# Substitutions in a minibinder against a metal-dependent transcriptional regulator

The target was a metal-dependent transcriptional regulator from Eubacteriales, or possibly one domain of it: MIEPLTISAEGYLDVIHDLSHLGPVRSVDVAERLGVSKVSVNKALRVLKERGYVRQQPYQCIELTEAGVEMAHRIAWRHEVLLAFMRDVLGVPPQAAEADACRIEHVISDETVSRLQVFVQAHAAR

The starting design was a 65-residue minibinder: MITRREKAFVYVHAGEVEDEIRERGITSYEEAMEVALEFYEEIKDKVPPEFIMEIFKFQIRQLLN

The predicted pose of the binder on its target:
Amino acid sequence: MIEPLTISAEGYLDVIHDLSHLGPVRSVDVAERLGVSKVSVNKALRVLKERGYVRQQPYQCIELTEAGVEMAHRIAWRHEVLLAFMRDVLGVPPQAAEADACRIEHVISDETVSRLQVFVQAHAAR
Amino acid sequence: MITRREKAFVYVHAGEVEDEIRERGITSYEEAMEVALEFYEEIKDKVPPEFIMEIFKFQIRQLLN
């Protein structure tokens, strides 16, 4: 099994992905968005770089690799499917559904999420 | 409901809590929760407060398991 990212590393990847739509991303931009130190950002970037999700460019610019973009989309996809299942299929109240989605998305396999998505889509078609 | 930005913000700060727990050498849930409350107080006005503690508790359980 591929070892999952920590929730912190996923948070950083998501922020980098979100910021990339506004232009070049620098480590200072990430630190300001998150209210954390540059030391914390650099630690997270080392992890993401080791996993092949980012590469650093001149002037402390951060670039998502193709794999990094795919992982950011996969993280969002897992969350959205789980949330939709709990909220729309099971009728879980919104706050509980959100919290449960967050708890589960880090430990659930992509295979299971894919099958849940099919189920959610079939349920919506009713 | 929380936004994507709020979710990422809480996720990253859960990592800060974990780092502090490790740095202090804390192994008890009670002491770890004291650290979580310190960080919670810093950010509770920026994200729905129930969501913060749900994620911090989850992270602490994973860390101390």
């Amino acid at each position: 099994m591929i070892e999952p990212l920590t929730i912190s590393a996923e948070g950083y990847l998501d922020v980098i992905h979100d910021l990339s739509h506004l232009g070049p991303v620098r480590s200072v931009d990430v630190a300001e968005r998150l209210g954390v130190s540059k030391v914390s950002v650099n630690k997270a970037l080392r992890v993401l770089k080791e996993r092949g999700y980012v590469r650093q460019q001149p002037y402390q610019c951060i670039e998502l690799t193709e794999a990094g973009v795919e992982m950011a989309h996969r993280i969002a996809w897992r969350h959205e499917v789980l949330l939709a299942f709990m909220r729309d299929v099971l009728g879980v109240p919104p706050q509980a559904a959100e919290a449960d989605a967050c708890r589960i998305e880090h430990v659930i396999s992509d295979e299971t999420v894919s099958r849940l998505q099919v189920f959610v889509q079939a349920h919506a078609a009713r | 409901m929380i936004t994507r930005r709020e979710k990422a913000f809480v996720y990253v700060h859960a990592g800060e809590v974990e780092d502090e727990i490790r740095e202090r050498g804390i192994t008890s849930y009670e002491e770890a929760m004291e650290v979580a409350l310190e960080f919670y107080e810093e950010i509770k006005d920026k994200v729905p407060p129930e969501f913060i503690m749900e994620i911090f508790k989850f992270q602490i359980r994973q860390l101390l398991n």

The site was mostly helical. The binder's helix 1 lay across target Gly11, Tyr12 and Leu34, with charged groups such as Asp14, Asp18 and Glu105 nearby. Its helix 3 met target Ile7, Ala99, Cys102 and Arg103.

All structures and effects on binding described here came from computation, and none was measured. Each trial was built on and compared with the best design so far, called the baseline.

## Trial 1: Arg5Lys/Val12Ala

With Arg5Lys/Val12Ala, computed binding went down sharply. In helix 1, binder Lys5 remained near the like charge of target Arg33 but no longer packed against it. Val12 had rested on target Gly11, Tyr12 and Leu34, and the shorter alanine lost Gly11. An underfilled hydrophobic patch was a plausible cause, although the two substitutions could not be separated.

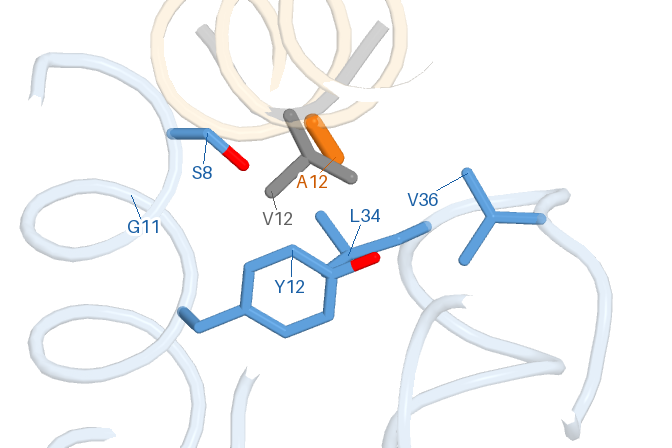
Binder Val12Ala is shown near target Gly11, Tyr12 and Leu34, with the old side chain gray, the new one orange and target residues blue. In every panel, a dashed line is a polar contact in that particular model; the text follows the consensus of the predictions, so the two can differ.

## Trial 2: Asp19Glu/Ile55Phe

The modelled interface deteriorated greatly with Asp19Glu/Ile55Phe. Binder Glu19 preserved the salt bridge to target Lys43. In helix 3, position 55 exchanged its contact with target Cys102 for one with Ile7, which binder Gln59 stopped touching. The ring may have been too bulky for the isoleucine's space, but it was not tested alone.

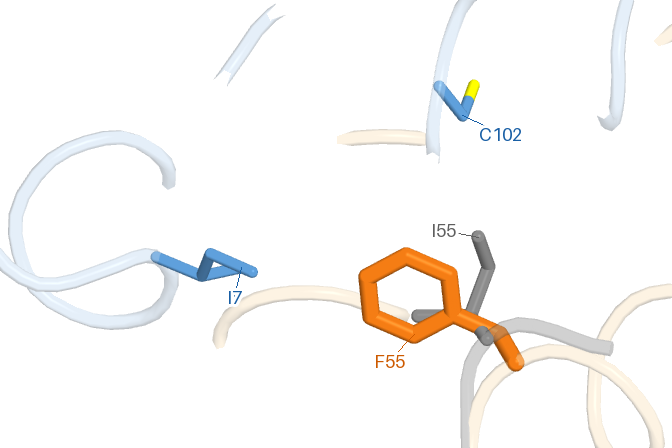
Binder Ile55Phe is shown with target Ile7 and Cys102.

## Trial 3: Glu50Arg

Glu50Arg left computed binding essentially unchanged, so the starting design remained the baseline. Both glutamate and arginine at this helix 3 position only grazed target Gln95. Such a peripheral location probably explained why even a charge reversal mattered so little.

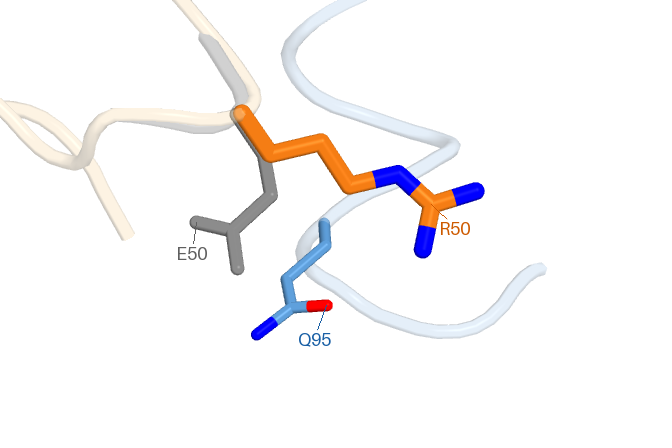
Binder Glu50Arg is shown beside target Gln95.

## Trial 4: Ile2Leu

Computed binding went down with Ile2Leu. In the binder's N-terminal loop, leucine lay against target Glu98 as isoleucine had. Binder Met1 lost its contact with target Leu83, while binder His13 gained one with target Val36. The different branching may have shifted the loop, but these contacts did not clearly explain the result.

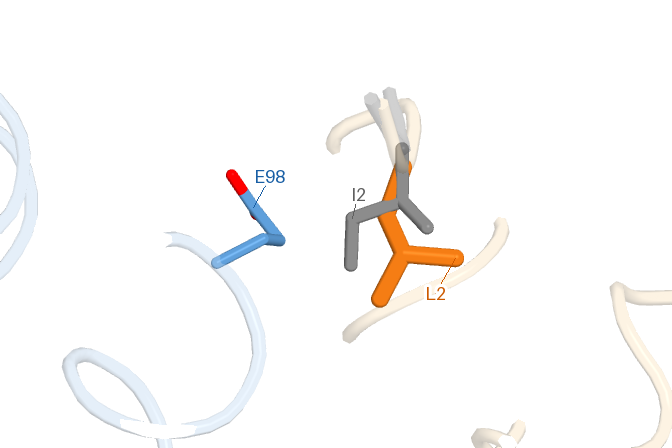
Binder Ile2Leu is shown beside target Glu98.

## Trial 5: Glu54Ala

Glu54Ala improved the modelled interface and became the baseline. In helix 3, the glutamate had packed against target Ala99 and formed a salt bridge with Arg103, whereas alanine hardly reached either. The contacts alone did not explain the gain. Alanine favors helices, and the salt bridge may not have repaid the cost of taking a charge partly out of water.

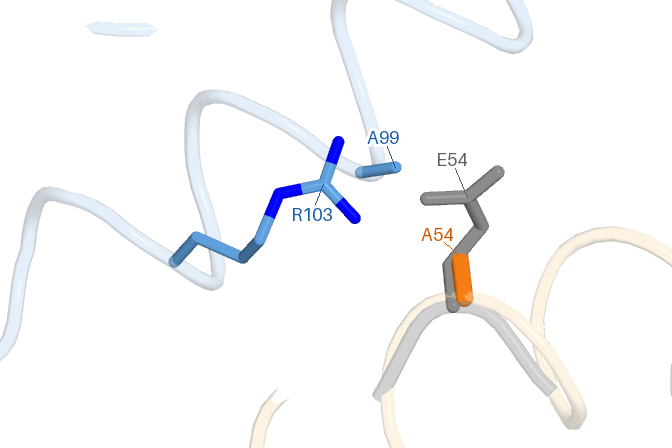
Binder Glu54Ala is shown with target Ala99 and Arg103.

## Trial 6: Ala8Asp

After Ala8Asp, computed binding went down. The binder's alanine in helix 1 had sat against target Gly11. Aspartate also reached target Val15 and Asp14, bringing negative charges together, and binder His13 lost its hydrogen bond to the target's Leu34 backbone. Repulsion and crowding probably outweighed the added contact.

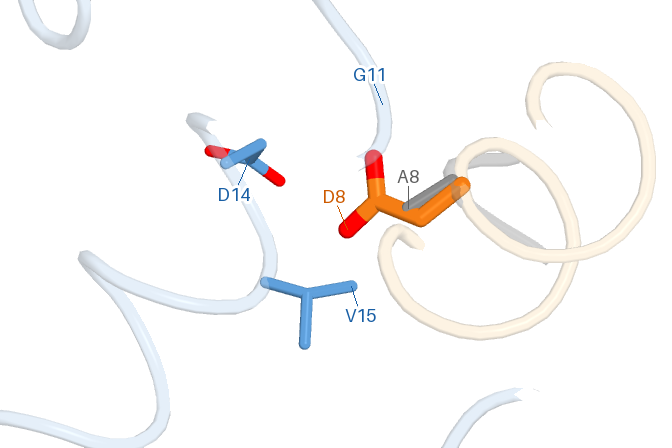
Binder Ala8Asp is shown with target Gly11, Asp14 and Val15.

## Trial 7: Tyr11His/Phe51Leu

Tyr11His/Phe51Leu brought a large drop in computed binding. Binder Tyr11 had packed against target Ile7, Gly11, Cys102 and His106, with hydrogen bonds to Glu105, His106 and the Cys102 backbone. Histidine packed against Ile7 and Glu105 and kept only the backbone bond. Binder Leu51 still touched target Cys102, as phenylalanine had. Either smaller side chain could have contributed to the drop.

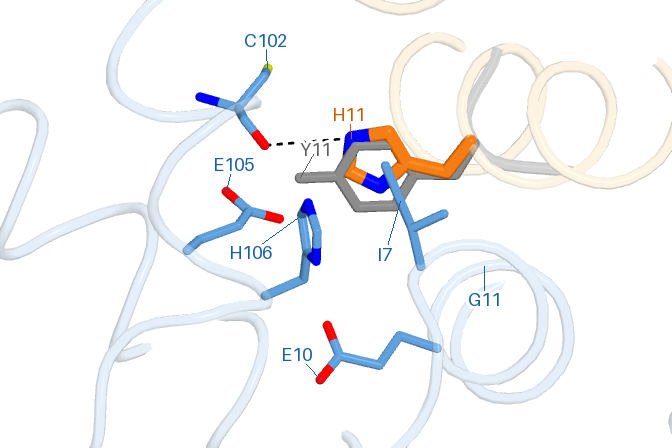
Binder Tyr11His is shown among target Ile7, Gly11, Cys102, Glu105 and His106.

## Trial 8: Phe51Val

With Phe51Val, the modelled interface deteriorated severely. The binder's phenylalanine had reached from helix 3 to target Cys102, but valine touched Glu98 instead. This single substitution suggested that a large hydrophobic group was needed to cover the cysteine. Valine's lower preference for helices may have added to the cost.

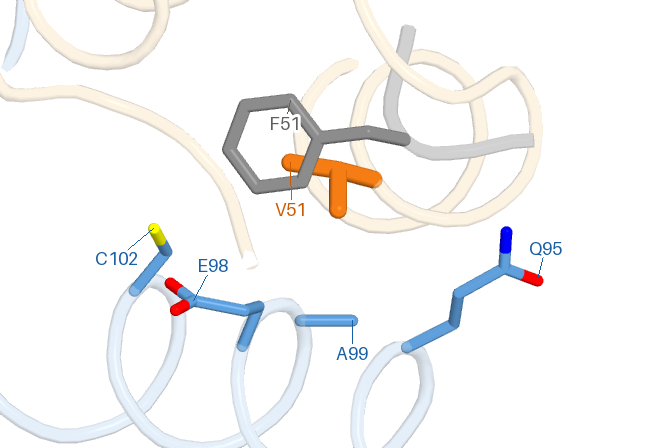
Binder Phe51Val is shown near target Glu98 and Cys102.

## Trial 9: Glu16Arg

Glu16Arg made computed binding go down. In the binder's helix 1, glutamate had leaned on target Val36 and hydrogen-bonded to Ser40. Arginine merely brushed the target loop at Gly35 and Val36. Unlike a carboxylate, it could not accept a hydrogen bond from the serine, which probably explained part of the loss.

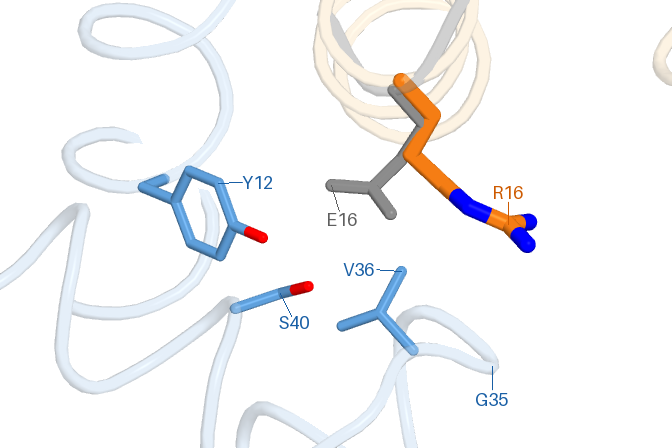
Binder Glu16Arg is shown with target Gly35, Val36 and Ser40.

## Trial 10: Tyr11Lys/Phe58Trp

Computed binding went up with Tyr11Lys/Phe58Trp, and both substitutions joined Ala54 in the baseline. Binder Lys11 gave up the tyrosine's hydrogen bonds and some packing, but still lay against target Ile7 and Cys102 and formed salt bridges with Glu10 and Glu105.

In helix 3, Phe58 had packed only against target Arg103, while the larger tryptophan also covered Ile7 and His106. The pair may have been complementary, with tryptophan taking over the His106 contact that tyrosine left behind. Neither could be credited alone.

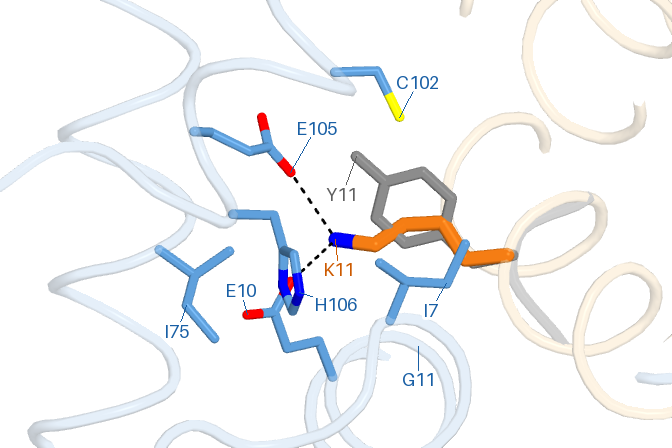
Binder Tyr11Lys is shown among target Ile7, Glu10, Cys102, Glu105 and His106.

## Trial 11: Val12Leu/Phe51His

Val12Leu/Phe51His caused the modelled interface to deteriorate drastically. In the baseline, binder Val12 sat on target Gly11, Tyr12 and Leu34, and Phe51 on target Glu98, Ala99 and Cys102. The variant could not be placed reliably, so its contacts were unknown. Leucine might have crowded the first patch, or histidine might have been too polar for the second.

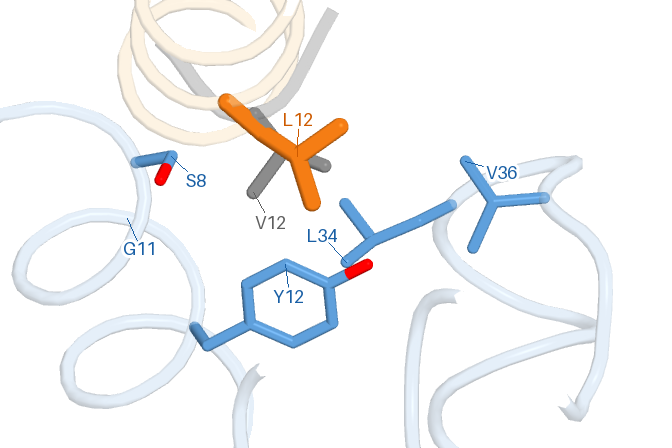
Binder Val12Leu is shown near target Gly11, Tyr12 and Leu34.

## Trial 12: Val12Ser

Computed binding went down steeply with Val12Ser. Like alanine earlier, serine kept target Tyr12 and Leu34 but lost Gly11. Farther away, binder Ile2, Glu16 and Gln59 also lost contacts. Because this substitution stood alone, it showed the importance of position 12, where a small polar group was probably a poor replacement for valine's snug nonpolar fit.

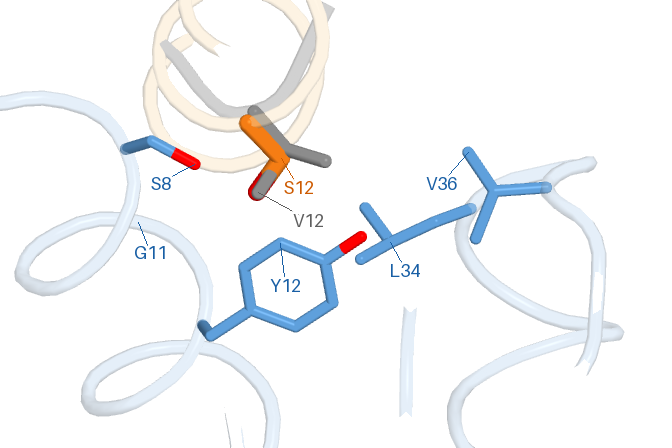
Binder Val12Ser is shown with target Gly11, Tyr12 and Leu34.

## Trial 13: Lys11Asp

The modelled interface deteriorated markedly after Lys11Asp. Aspartate kept target Ile7 and gained a hydrogen bond to His106, but lost the Cys102 contact and the salt bridges to Glu10 and Glu105. Its negative charge now sat near Glu105, making repulsion a likely cause. Binder Arg4 also lost its hold on target His17 and Asp18.

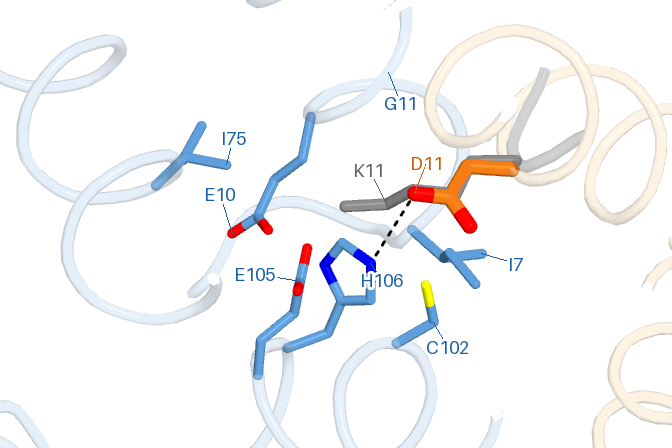
Binder Lys11Asp is shown among target Ile7, Glu10, Glu105 and His106.

## Trial 14: Lys11Ser

With Lys11Ser, computed binding went down. Serine touched only target Ile7 and formed no salt bridges. Binder Lys7 lost its hydrogen bond to target His79, and Trp58 its contact with target His106. The decline was smaller than with aspartate, suggesting that losing lysine's reach and charge was costly and that adding a negative charge cost more.

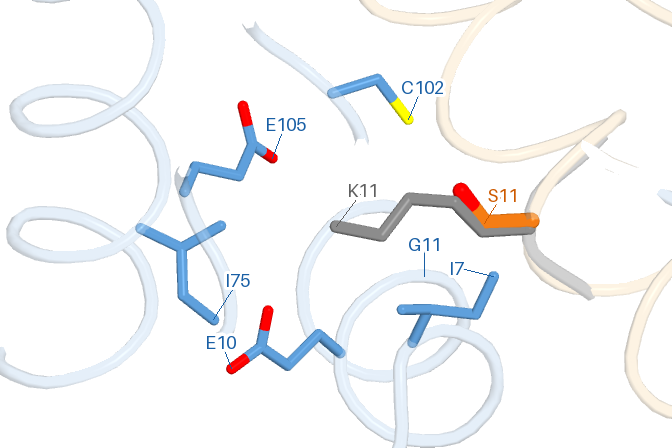
Binder Lys11Ser is shown near target Ile7, Glu10, Cys102 and Glu105.

## Trial 15: Arg5Tyr

The modelled interface held about steady with Arg5Tyr, which was not carried forward. Binder Arg5 had formed a salt bridge with target Asp18 while lying against the like-charged Arg33. Tyrosine packed on Arg33 without that repulsion and hydrogen-bonded to its backbone. However, both it and binder Arg4 lacked the earlier bridges to Asp18, so gains and losses may have cancelled.

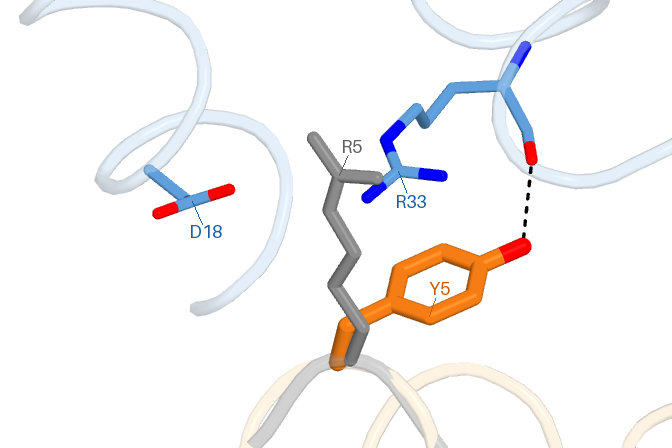
Binder Arg5Tyr is shown with target Asp18 and Arg33.

## Trial 16: His13Tyr

His13Tyr led the modelled interface to deteriorate. In helix 1, tyrosine retained histidine's contact with target Val36 and its hydrogen bond to the Leu34 backbone, adding another to the Gly35 backbone. Binder Ala14 gained target Ile7, while binder Arg5 stopped packing against target Arg33. These mostly favorable-looking changes left the decline unexplained.

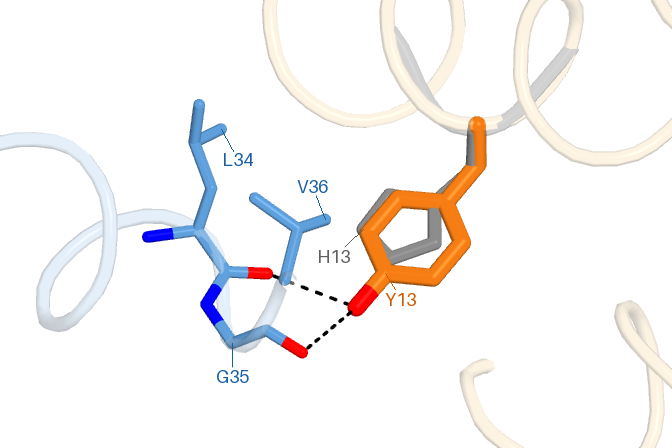
Binder His13Tyr is shown beside target Leu34, Gly35 and Val36.

## Trial 17: Trp58Arg

Trp58Arg sent computed binding far down. The binder's tryptophan had spanned target Ile7, Arg103 and His106. Arginine kept only Arg103, hydrogen-bonding to its backbone but placing positive charges close together. Binder Ile2, His13 and Glu16 lost contacts too. Repulsion and the loss of a broad aromatic surface probably both contributed.

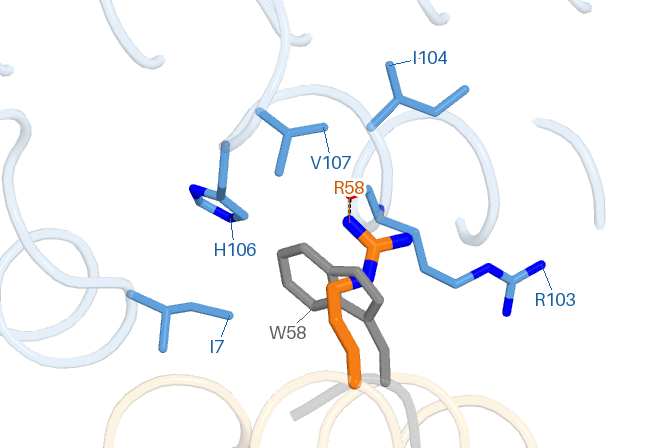
Binder Trp58Arg is shown with target Ile7, Arg103 and His106.

## Trial 18: Arg4Asn/Trp58Tyr

Computed binding went down with Arg4Asn/Trp58Tyr. In helix 1, binder Arg4 had formed salt bridges with target Asp14 and Asp18 and a hydrogen bond with His17, whereas the short, neutral asparagine scarcely reached Asp14. Tyr58 kept the tryptophan's partners, though binder Gln59 lost target Ile7. The missing salt bridges seemed the likelier cause, but the smaller ring could not be excluded.

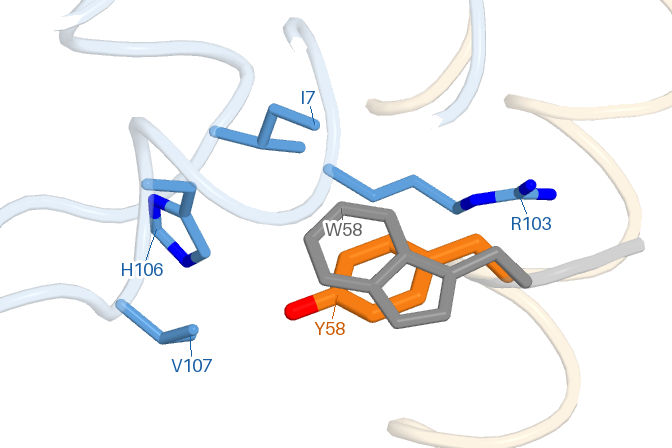
Binder Trp58Tyr is shown with target Ile7, Arg103 and His106.

## The best design and what the target favored

The best design came from trial 10 and carried Tyr11Lys/Glu54Ala/Phe58Trp. Its interface was predicted with confidence, and its computed binding was far above that of the starting design.

Its sequence was: MITRREKAFVKVHAGEVEDEIRERGITSYEEAMEVALEFYEEIKDKVPPEFIMAIFKWQIRQLLN

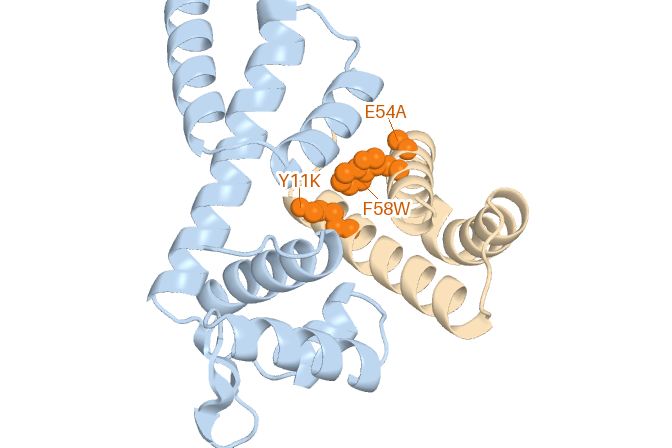
The whole final complex is shown with the target pale blue, the binder pale orange and the side chains that differ from the start as orange spheres.

The predictions favored a closely fitted nonpolar center. Binder Val12 suited target Gly11, Tyr12 and Leu34, and the small Ala8 suited the surface beside Gly11. Phe51 covered target Cys102 alongside Ile55, although the evidence for isoleucine came only from a paired substitution. Position 58 favored a broad aromatic side chain across target Ile7, Arg103 and His106.

Around this center, the predictions favored a long, positive side chain at binder position 11, between target Glu10 and Glu105, in combination with Trp58. Arg4 probably served a similar role at target Asp14 and Asp18. Glu16, which accepted a hydrogen bond from target Ser40, was preferred to arginine, as were His13 to tyrosine and Ile2 to leucine. Position 54 did better with alanine than with glutamate, while positions 5 and 50 showed some tolerance.

The predictions argued against shrinking binder positions 12 or 51, putting negative charge at 8 or 11, and putting positive charge at 58. An extra hydrogen bond or salt bridge was not in itself a reason to expect a better design.